The target was a NIF system FeS cluster assembly NifU N-terminal domain-containing protein, possibly a single domain of it: MSSRNAVIDRFLTPAHAAADSDIDQWHNESVQQTPGADAWCRLLVQPVCAHSYRARFWAYGPPAVIAAADWLCEQVERDGIEVTARIKPGDVAAALDLAASERHIGILVIDALATAASNLGR

The starting binder was a 118-residue nanobody (VHH): QVQLVESGGGLVQAGGSLRLSCAASRSDVRLGYAGWYRQAPGKQRELVADIFGKSSINYADSVKGRFTIARDNAKNTAYLQMNSLKPEDTAVYYCNAMIGERPFGHLWGQGTQVTVSS

Modelled complex:
Amino acid sequence: MSSRNAVIDRFLTPAHAAADSDIDQWHNESVQQTPGADAWCRLLVQPVCAHSYRARFWAYGPPAVIAAADWLCEQVERDGIEVTARIKPGDVAAALDLAASERHIGILVIDALATAASNLGR
Amino acid sequence: QVQLVESGGGLVQAGGSLRLSCAASRSDVRLGYAGWYRQAPGKQRELVADIFGKSSINYADSVKGRFTIARDNAKNTAYLQMNSLKPEDTAVYYCNAMIGERPFGHLWGQGTQVTVSS
């Protein structure tokens, strides 16, 4: 299976895209931009119950940005916010088989998640 | 509302050329992402080429060197120049565009048939 197909599938039909109602309730978000690009990523992370989270994103950029944000939201919902200590930008790139020119995308979405996590609680 | 209008398809002999166009129906709508996808009978829709911003351009391996995607921001139109066409390029070609800054405002064109005869 081509790695580009996995990126495109998430881009066209993301599972964790924010709905308009989610946007009205932004709590734990960040906006990250890569120098020289007009891409950005916002992450919404909400506790559901103990150690369980709902994660959504709103992003703009080439397909890999959308795919990376969607993949990362999936990891948070699966494994909790603790993934922020474990998942690195390179893991994002590896999971989506991103090109070398796209490795900065992992940094973008991981930084957005770190910001969202730091805004949770307390 | 906003529609994508595709044109430029048709029947061509192998080795020939076609130029597909995809235009937004409103001039005040900016195309942030534009991509050409194709679907042959019995096959899944596949990315052919896309463009985002000034320099983010991708091509399927099967079309590299033969197809060129371009965008004219003044006309709010994306183009796919298809040279050295082969019978295996026969498909319905669809334009997809991301409108505005909402990440889920994808629009699809209705498709234009490209048929390459041997």

The site spanned helical target residues (I8, F11, L12, P63), strand residues around Y60 and adjoining loops. Initially, binder Y33 in CDR1 lay against target F11 and P63, and F52 in CDR2 covered target D38 and Y60 to P62. CDR3 contributed M98, F104 and H106, while framework residues Y37, L47 and W108 met target I8 or L12.

Numbering is sequential along each chain and follows no antibody scheme. All structures and outcomes were computed predictions, unverified by experiment. Each variant was built from, and compared with, the best design so far, termed the reference.

## Variant 1

The substitutions were P to L at position 103 and H to Y at position 106. P103 had no stable target contact, whereas H106 lay against target F11 and hydrogen-bonded to its backbone. Against the reference, the pair likely lost heavily on binding. No reliable pose emerged. Disruption of the hydrogen bond or a change in CDR3 shape could have been responsible.

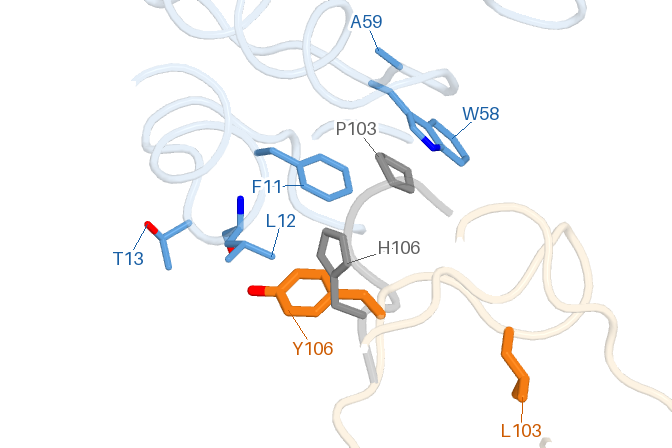
H to Y at position 106 and P to L at position 103, overlaid on the earlier pose, with old side chains gray, new ones orange and target residues, including F11 and W58, blue. Each close-up shows one of several predicted models, with close polar atoms joined by dashes; the discussion ignores those that don't recur across predictions.

## Variant 2

Here Y to K at position 33 and D to G at position 50 were examined. Y33 had rested on target F11 and P63, and D50 had grazed P63. Predicted binding was greatly diminished, and the binder could not be placed with confidence. Lysine probably suited this nonpolar patch poorly, although its effect was not isolated.

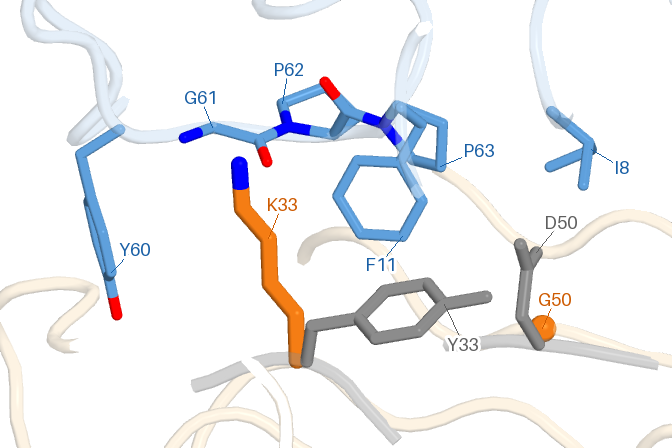
Y to K at position 33 and D to G at position 50, overlaid on the earlier pose near target I8, F11 and P63.

## Variant 3

The binder was altered by F to M at position 104, a CDR3 residue touching target A17. Its modelled grip was thereby tightened, and the variant became the reference. Methionine kept A17 and also reached target P14, perhaps because a flexible nonpolar chain followed this loop better than a rigid ring.

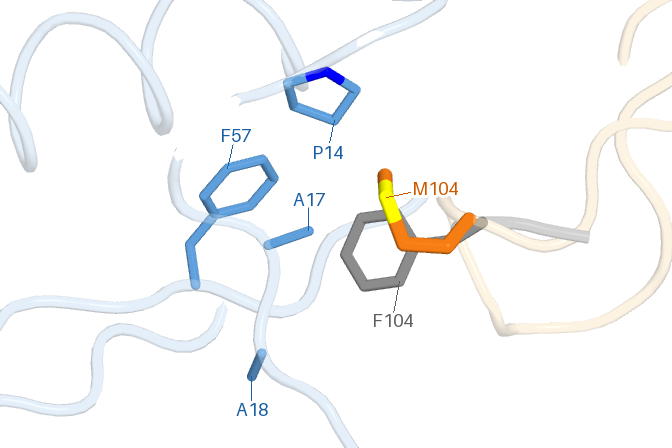
F to M at position 104, with target P14, A17, A18 and F57.

## Variant 4

Binder F52 had covered target D38, Y60, G61 and P62. When F to S at position 52 was applied, binding was predicted to weaken. Serine retained only P62, and a salt bridge between binder R102 and target D20 disappeared. A small polar group presumably could not replace the broad ring lying over this loop.

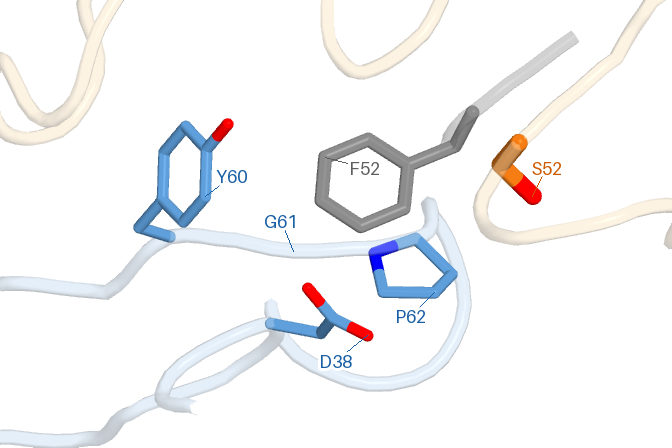
F to S at position 52, with target D38, Y60, G61 and P62.

## Variant 5

CDR1 received R to Q at position 30 and Y to G at position 33. R30 had no persistent partner, while Y33 met target F11 and P63. Against the reference, this variant likely lost by a wide margin, and it yielded no dependable pose. Removal of the ring was the more plausible cause, given that only Y33 had engaged the target.

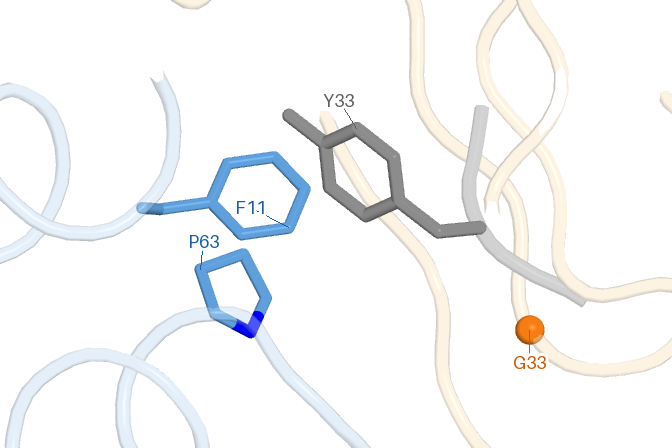
Y to G at position 33, with target F11 and P63.

## Variant 6

Here Y to E at position 33 was examined alone, replacing the ring on target F11 and P63. Computed binding was sharply diminished. The bound arrangement was uncertain, but burying a carboxylate against phenylalanine and proline would probably cost hydration without supplying a compensating charge.

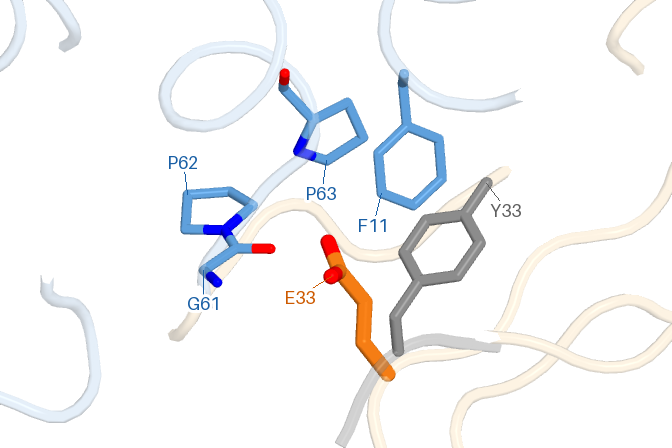
Y to E at position 33, overlaid on the earlier pose near target F11, G61, P62 and P63.

## Variant 7

The binder was altered by G to V at position 100, where CDR3 had only brushed target Y60. Its predicted grip was tightened, and the substitution was carried forward. Valine packed against Y60, and binder P103 gained contact with target W40. The branched side chain probably added nonpolar surface while restricting a flexible loop.

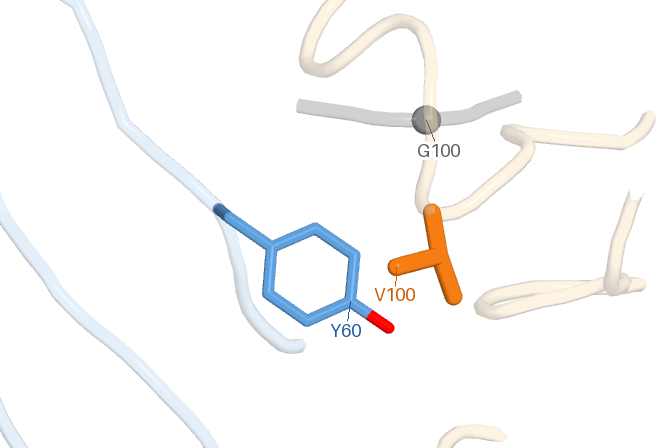
G to V at position 100, with target Y60.

## Variant 8

When Y to G at position 33 was applied alone, removing the side chain from target F11 and P63, binding was expected to weaken greatly. Glycine made no lasting contact. A new backbone hydrogen bond between binder M104 and target A59 apparently could not offset the missing ring.

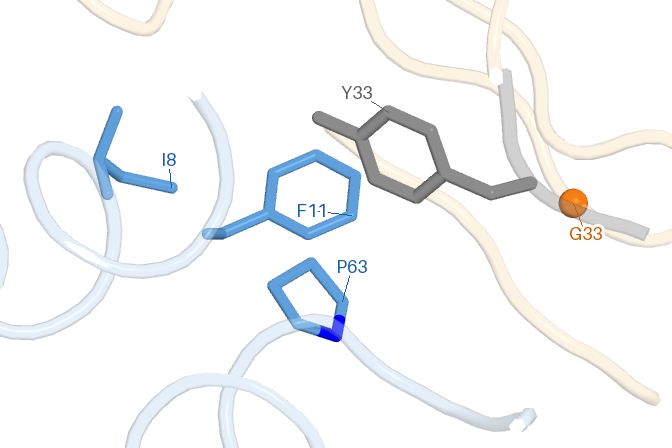
Y to G at position 33, with target I8, F11 and P63.

## Variant 9

This variant combined Y to W at position 33 with P to L at position 103. Y33 had contacted target F11 and P63, and P103 now lay against target W40, W58 and Y60. Against the reference, the pair likely lost substantially on binding. No trustworthy pose was obtained, so crowding by the larger indole could not be distinguished from the loss of proline.

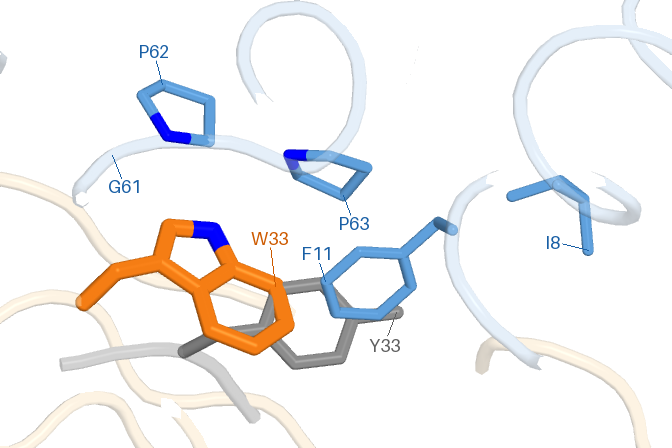
Y to W at position 33, with target I8, F11 and G61 to P63.

## Variant 10

Here P to V at position 103 was examined, at the aromatic cluster of target W40, W58 and Y60. Predicted binding was strongly diminished. Valine touched only target W58. Proline stacks well on aromatic faces and constrains the backbone, so it may have both fitted the cluster and held CDR3 in a suitable shape.

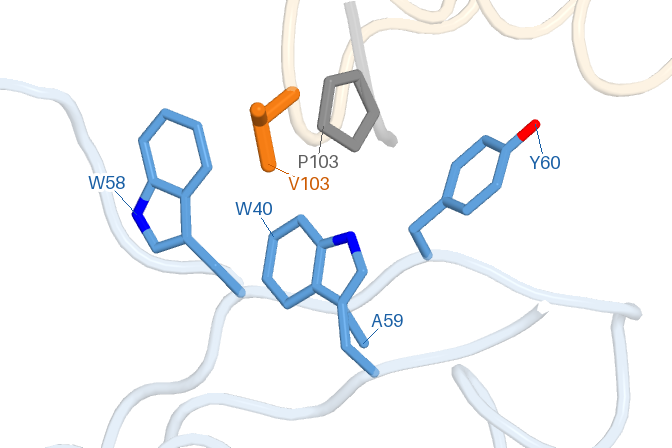
P to V at position 103, with target W40, W58, A59 and Y60.

## Variant 11

The binder was altered by Y to F at position 33 and N to Y at position 58. Y33 had lain on target F11 and P63, and N58 in CDR2 had skimmed target R4. The modelled grip was greatly loosened. Yet F33 kept both partners, Y58 packed against R4, and binder M98 gained target I66, so the contacts did not explain the loss. The hydroxyl of Y33 may have mattered, but it was not tested separately.

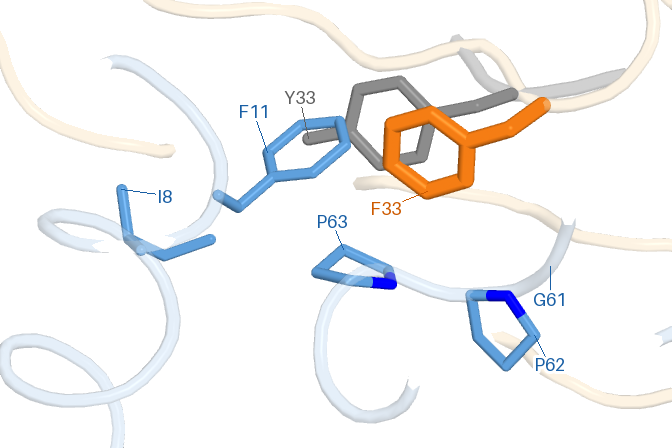
Y to F at position 33, with target I8, F11 and G61 to P63.

## Variant 12

Binder N58 had made only glancing contact with target R4. When N to S at position 58 was applied, binding was predicted to persist about unchanged, and the reference was kept. Serine had no steady partner, and binder M98 exchanged target F11 for I66. The asparagine had probably contributed little.

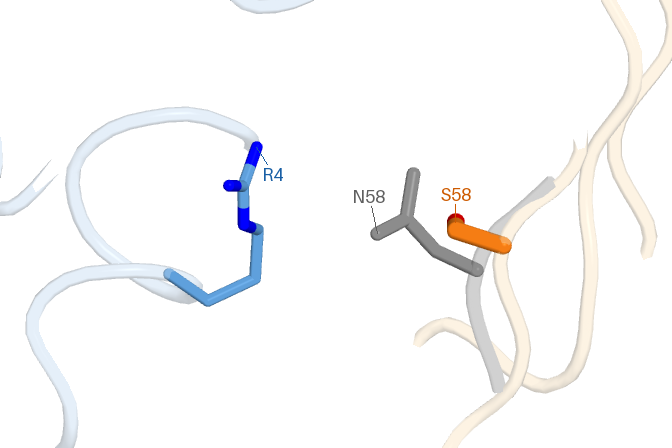
N to S at position 58, with target R4.

## Variant 13

The substitutions were V to M at position 100 and P to I at position 103. Both original residues had touched target Y60, and P103 also target W40 and W58. Against the reference, the pair likely lost heavily. M100 kept Y60 and binder M98 gained target I66, but I103 retained only target W58. The resemblance to variant 10 pointed to position 103, without excluding a cost from methionine.

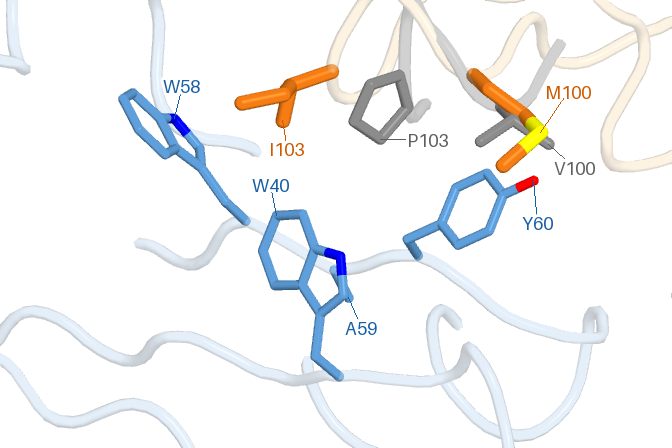
P to I at position 103 and V to M at position 100, with target W40, W58 and Y60.

## Variant 14

Here Y to S at position 33 was examined, again at the contact with target F11 and P63. Computed binding was severely diminished. Serine scarcely reached target F11, G61 and P63, and binder M98, P103 and H106 lost target F11, W58 and L12, respectively, although M98 gained target I66. A hydroxyl without the ring seemed insufficient, and tyrosine may also have helped seat CDR3.

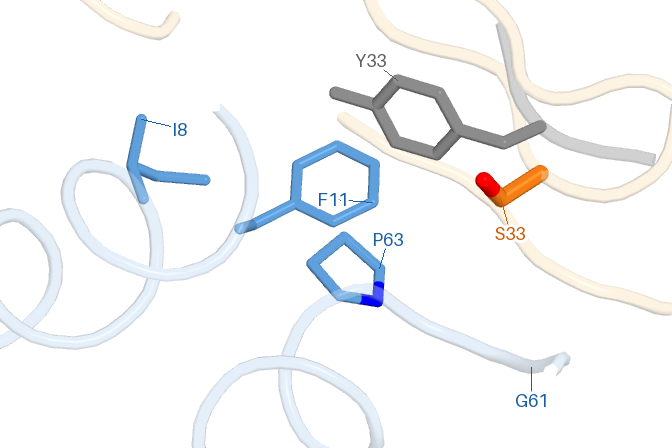
Y to S at position 33, with target I8, F11, G61 and P63.

## Variant 15

The binder was altered by M to R at position 104, where methionine lay among target A17, F57, W58 and A59. Its predicted grip was greatly loosened. Arginine formed a salt bridge with target D20 but kept only W58 of the former partners. Binder F52 gained target A39 and P103 gained a backbone hydrogen bond to target W58, while M98 lost target F11. The new interactions probably did not repay the lost nonpolar packing.

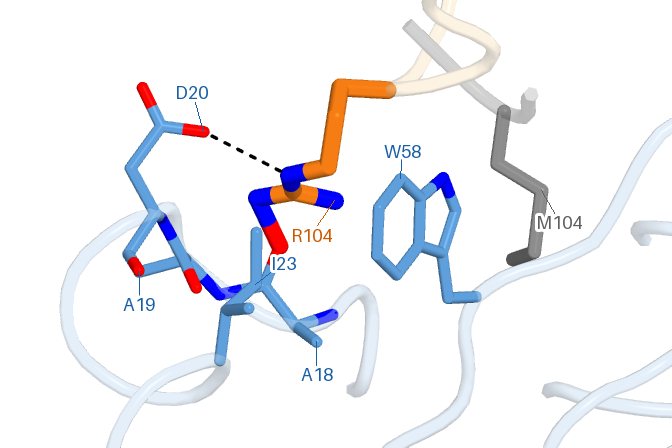
M to R at position 104, with the old binder overlaid on the new pose near target A18, D20, I23 and W58.

## Variant 16

Binder N58 had lightly touched target R4, and I99 in CDR3 had no stable contact. When N to W at position 58 and I to F at position 99 were applied, binding was predicted to strengthen, and both entered the reference. The new tryptophan lay against R4, F99 grazed target Y60, and binder M98 gained target I66. A cation–π interaction between indole and arginine was plausible, but neither substitution was isolated, and tyrosine had also reached R4 in the much poorer variant 11.

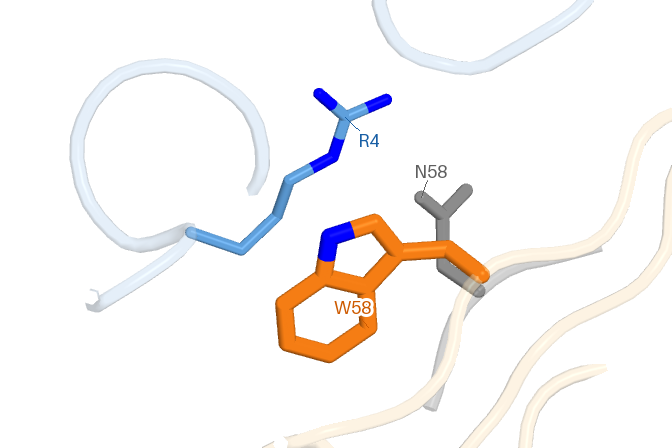
N to W at binder position 58, with target R4.

## Variant 17

P to V at position 103 was made in the updated reference, where proline still met target W40, W58 and Y60. Against that reference, it likely lost on binding, though less severely than in variant 10. Valine kept all these partners, and binder D50 gained a salt bridge with target R4. Contacts therefore did not explain the decline, which suggested a role for the shape or rigidity of proline.

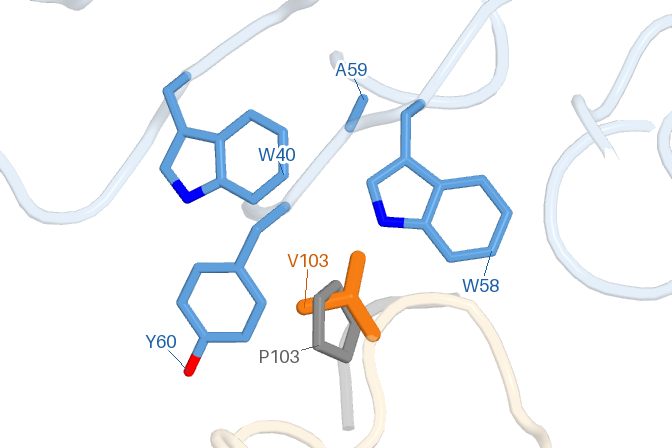
P to V at position 103, with target W40, W58, A59 and Y60.

## Variant 18

Here D to E at position 50 and P to A at position 103 were examined. D50 had brushed target I8 and P63, and P103 had rested on target W40, W58 and Y60. Predicted binding was diminished. E50 formed a salt bridge with target R4 and packed against P63, while alanine kept the aromatic partners. Binder M104 gained a backbone hydrogen bond with target A59, and H106 lost target L12. A more flexible CDR3 may have outweighed the gains, although the two substitutions were not separated.

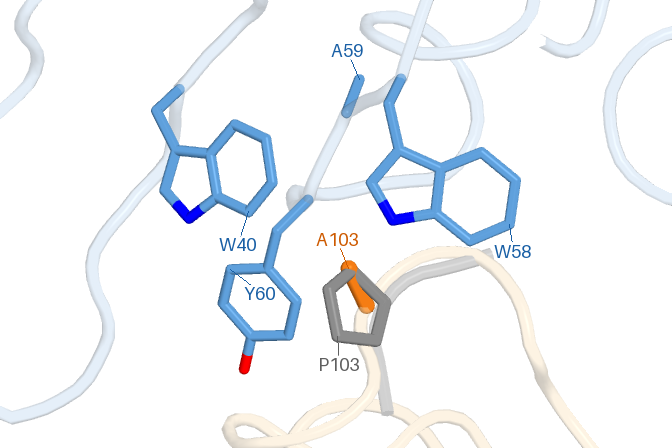
P to A at position 103, with target W40, W58, A59 and Y60.

## Final design and target preferences

The best design overall was variant 16: QVQLVESGGGLVQAGGSLRLSCAASRSDVRLGYAGWYRQAPGKQRELVADIFGKSSIWYADSVKGRFTIARDNAKNTAYLQMNSLKPEDTAVYYCNAMFVERPMGHLWGQGTQVTVSS

It carried N to W at position 58, I to F at position 99, G to V at position 100 and F to M at position 104. Its interface was modelled with confidence, and it was predicted to bind far better than the starting nanobody.

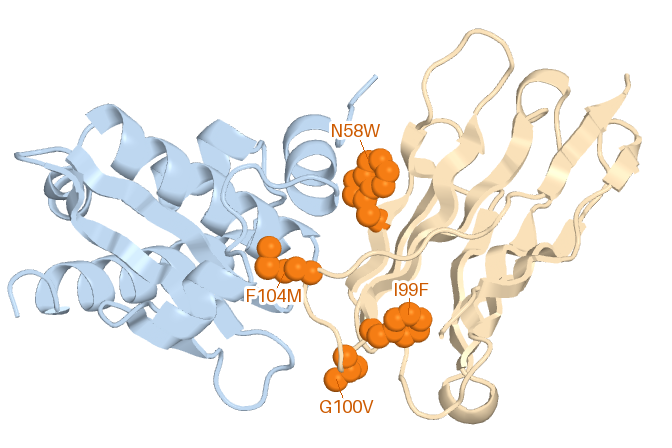
The final complex, with the target pale blue, the binder pale orange and side chains differing from the start as orange spheres.

The predictions favored a largely nonpolar, aromatic binding surface. On the target's helices, this meant tyrosine at binder position 33 against F11 and P63, H106 at the backbone of F11, and framework Y37, L47 and W108 over I8 and L12. Binder F52 supplied a ring over the target loop at G61, and M98 spanned target F11, Y60 and I66.

In CDR3, the predictions favored valine at 100 against target Y60, proline at 103 against target W40, W58 and Y60, and flexible, nonpolar methionine at 104 between the target's P14–A17 loop and F57–A59 strand. Tryptophan at binder position 58, facing target R4, was favored jointly with phenylalanine at 99. The predictions disfavored every variant that replaced Y33 or P103, as well as a small polar residue at 52 and arginine at 104. New salt bridges did not compensate for giving up the proline or the nonpolar packing.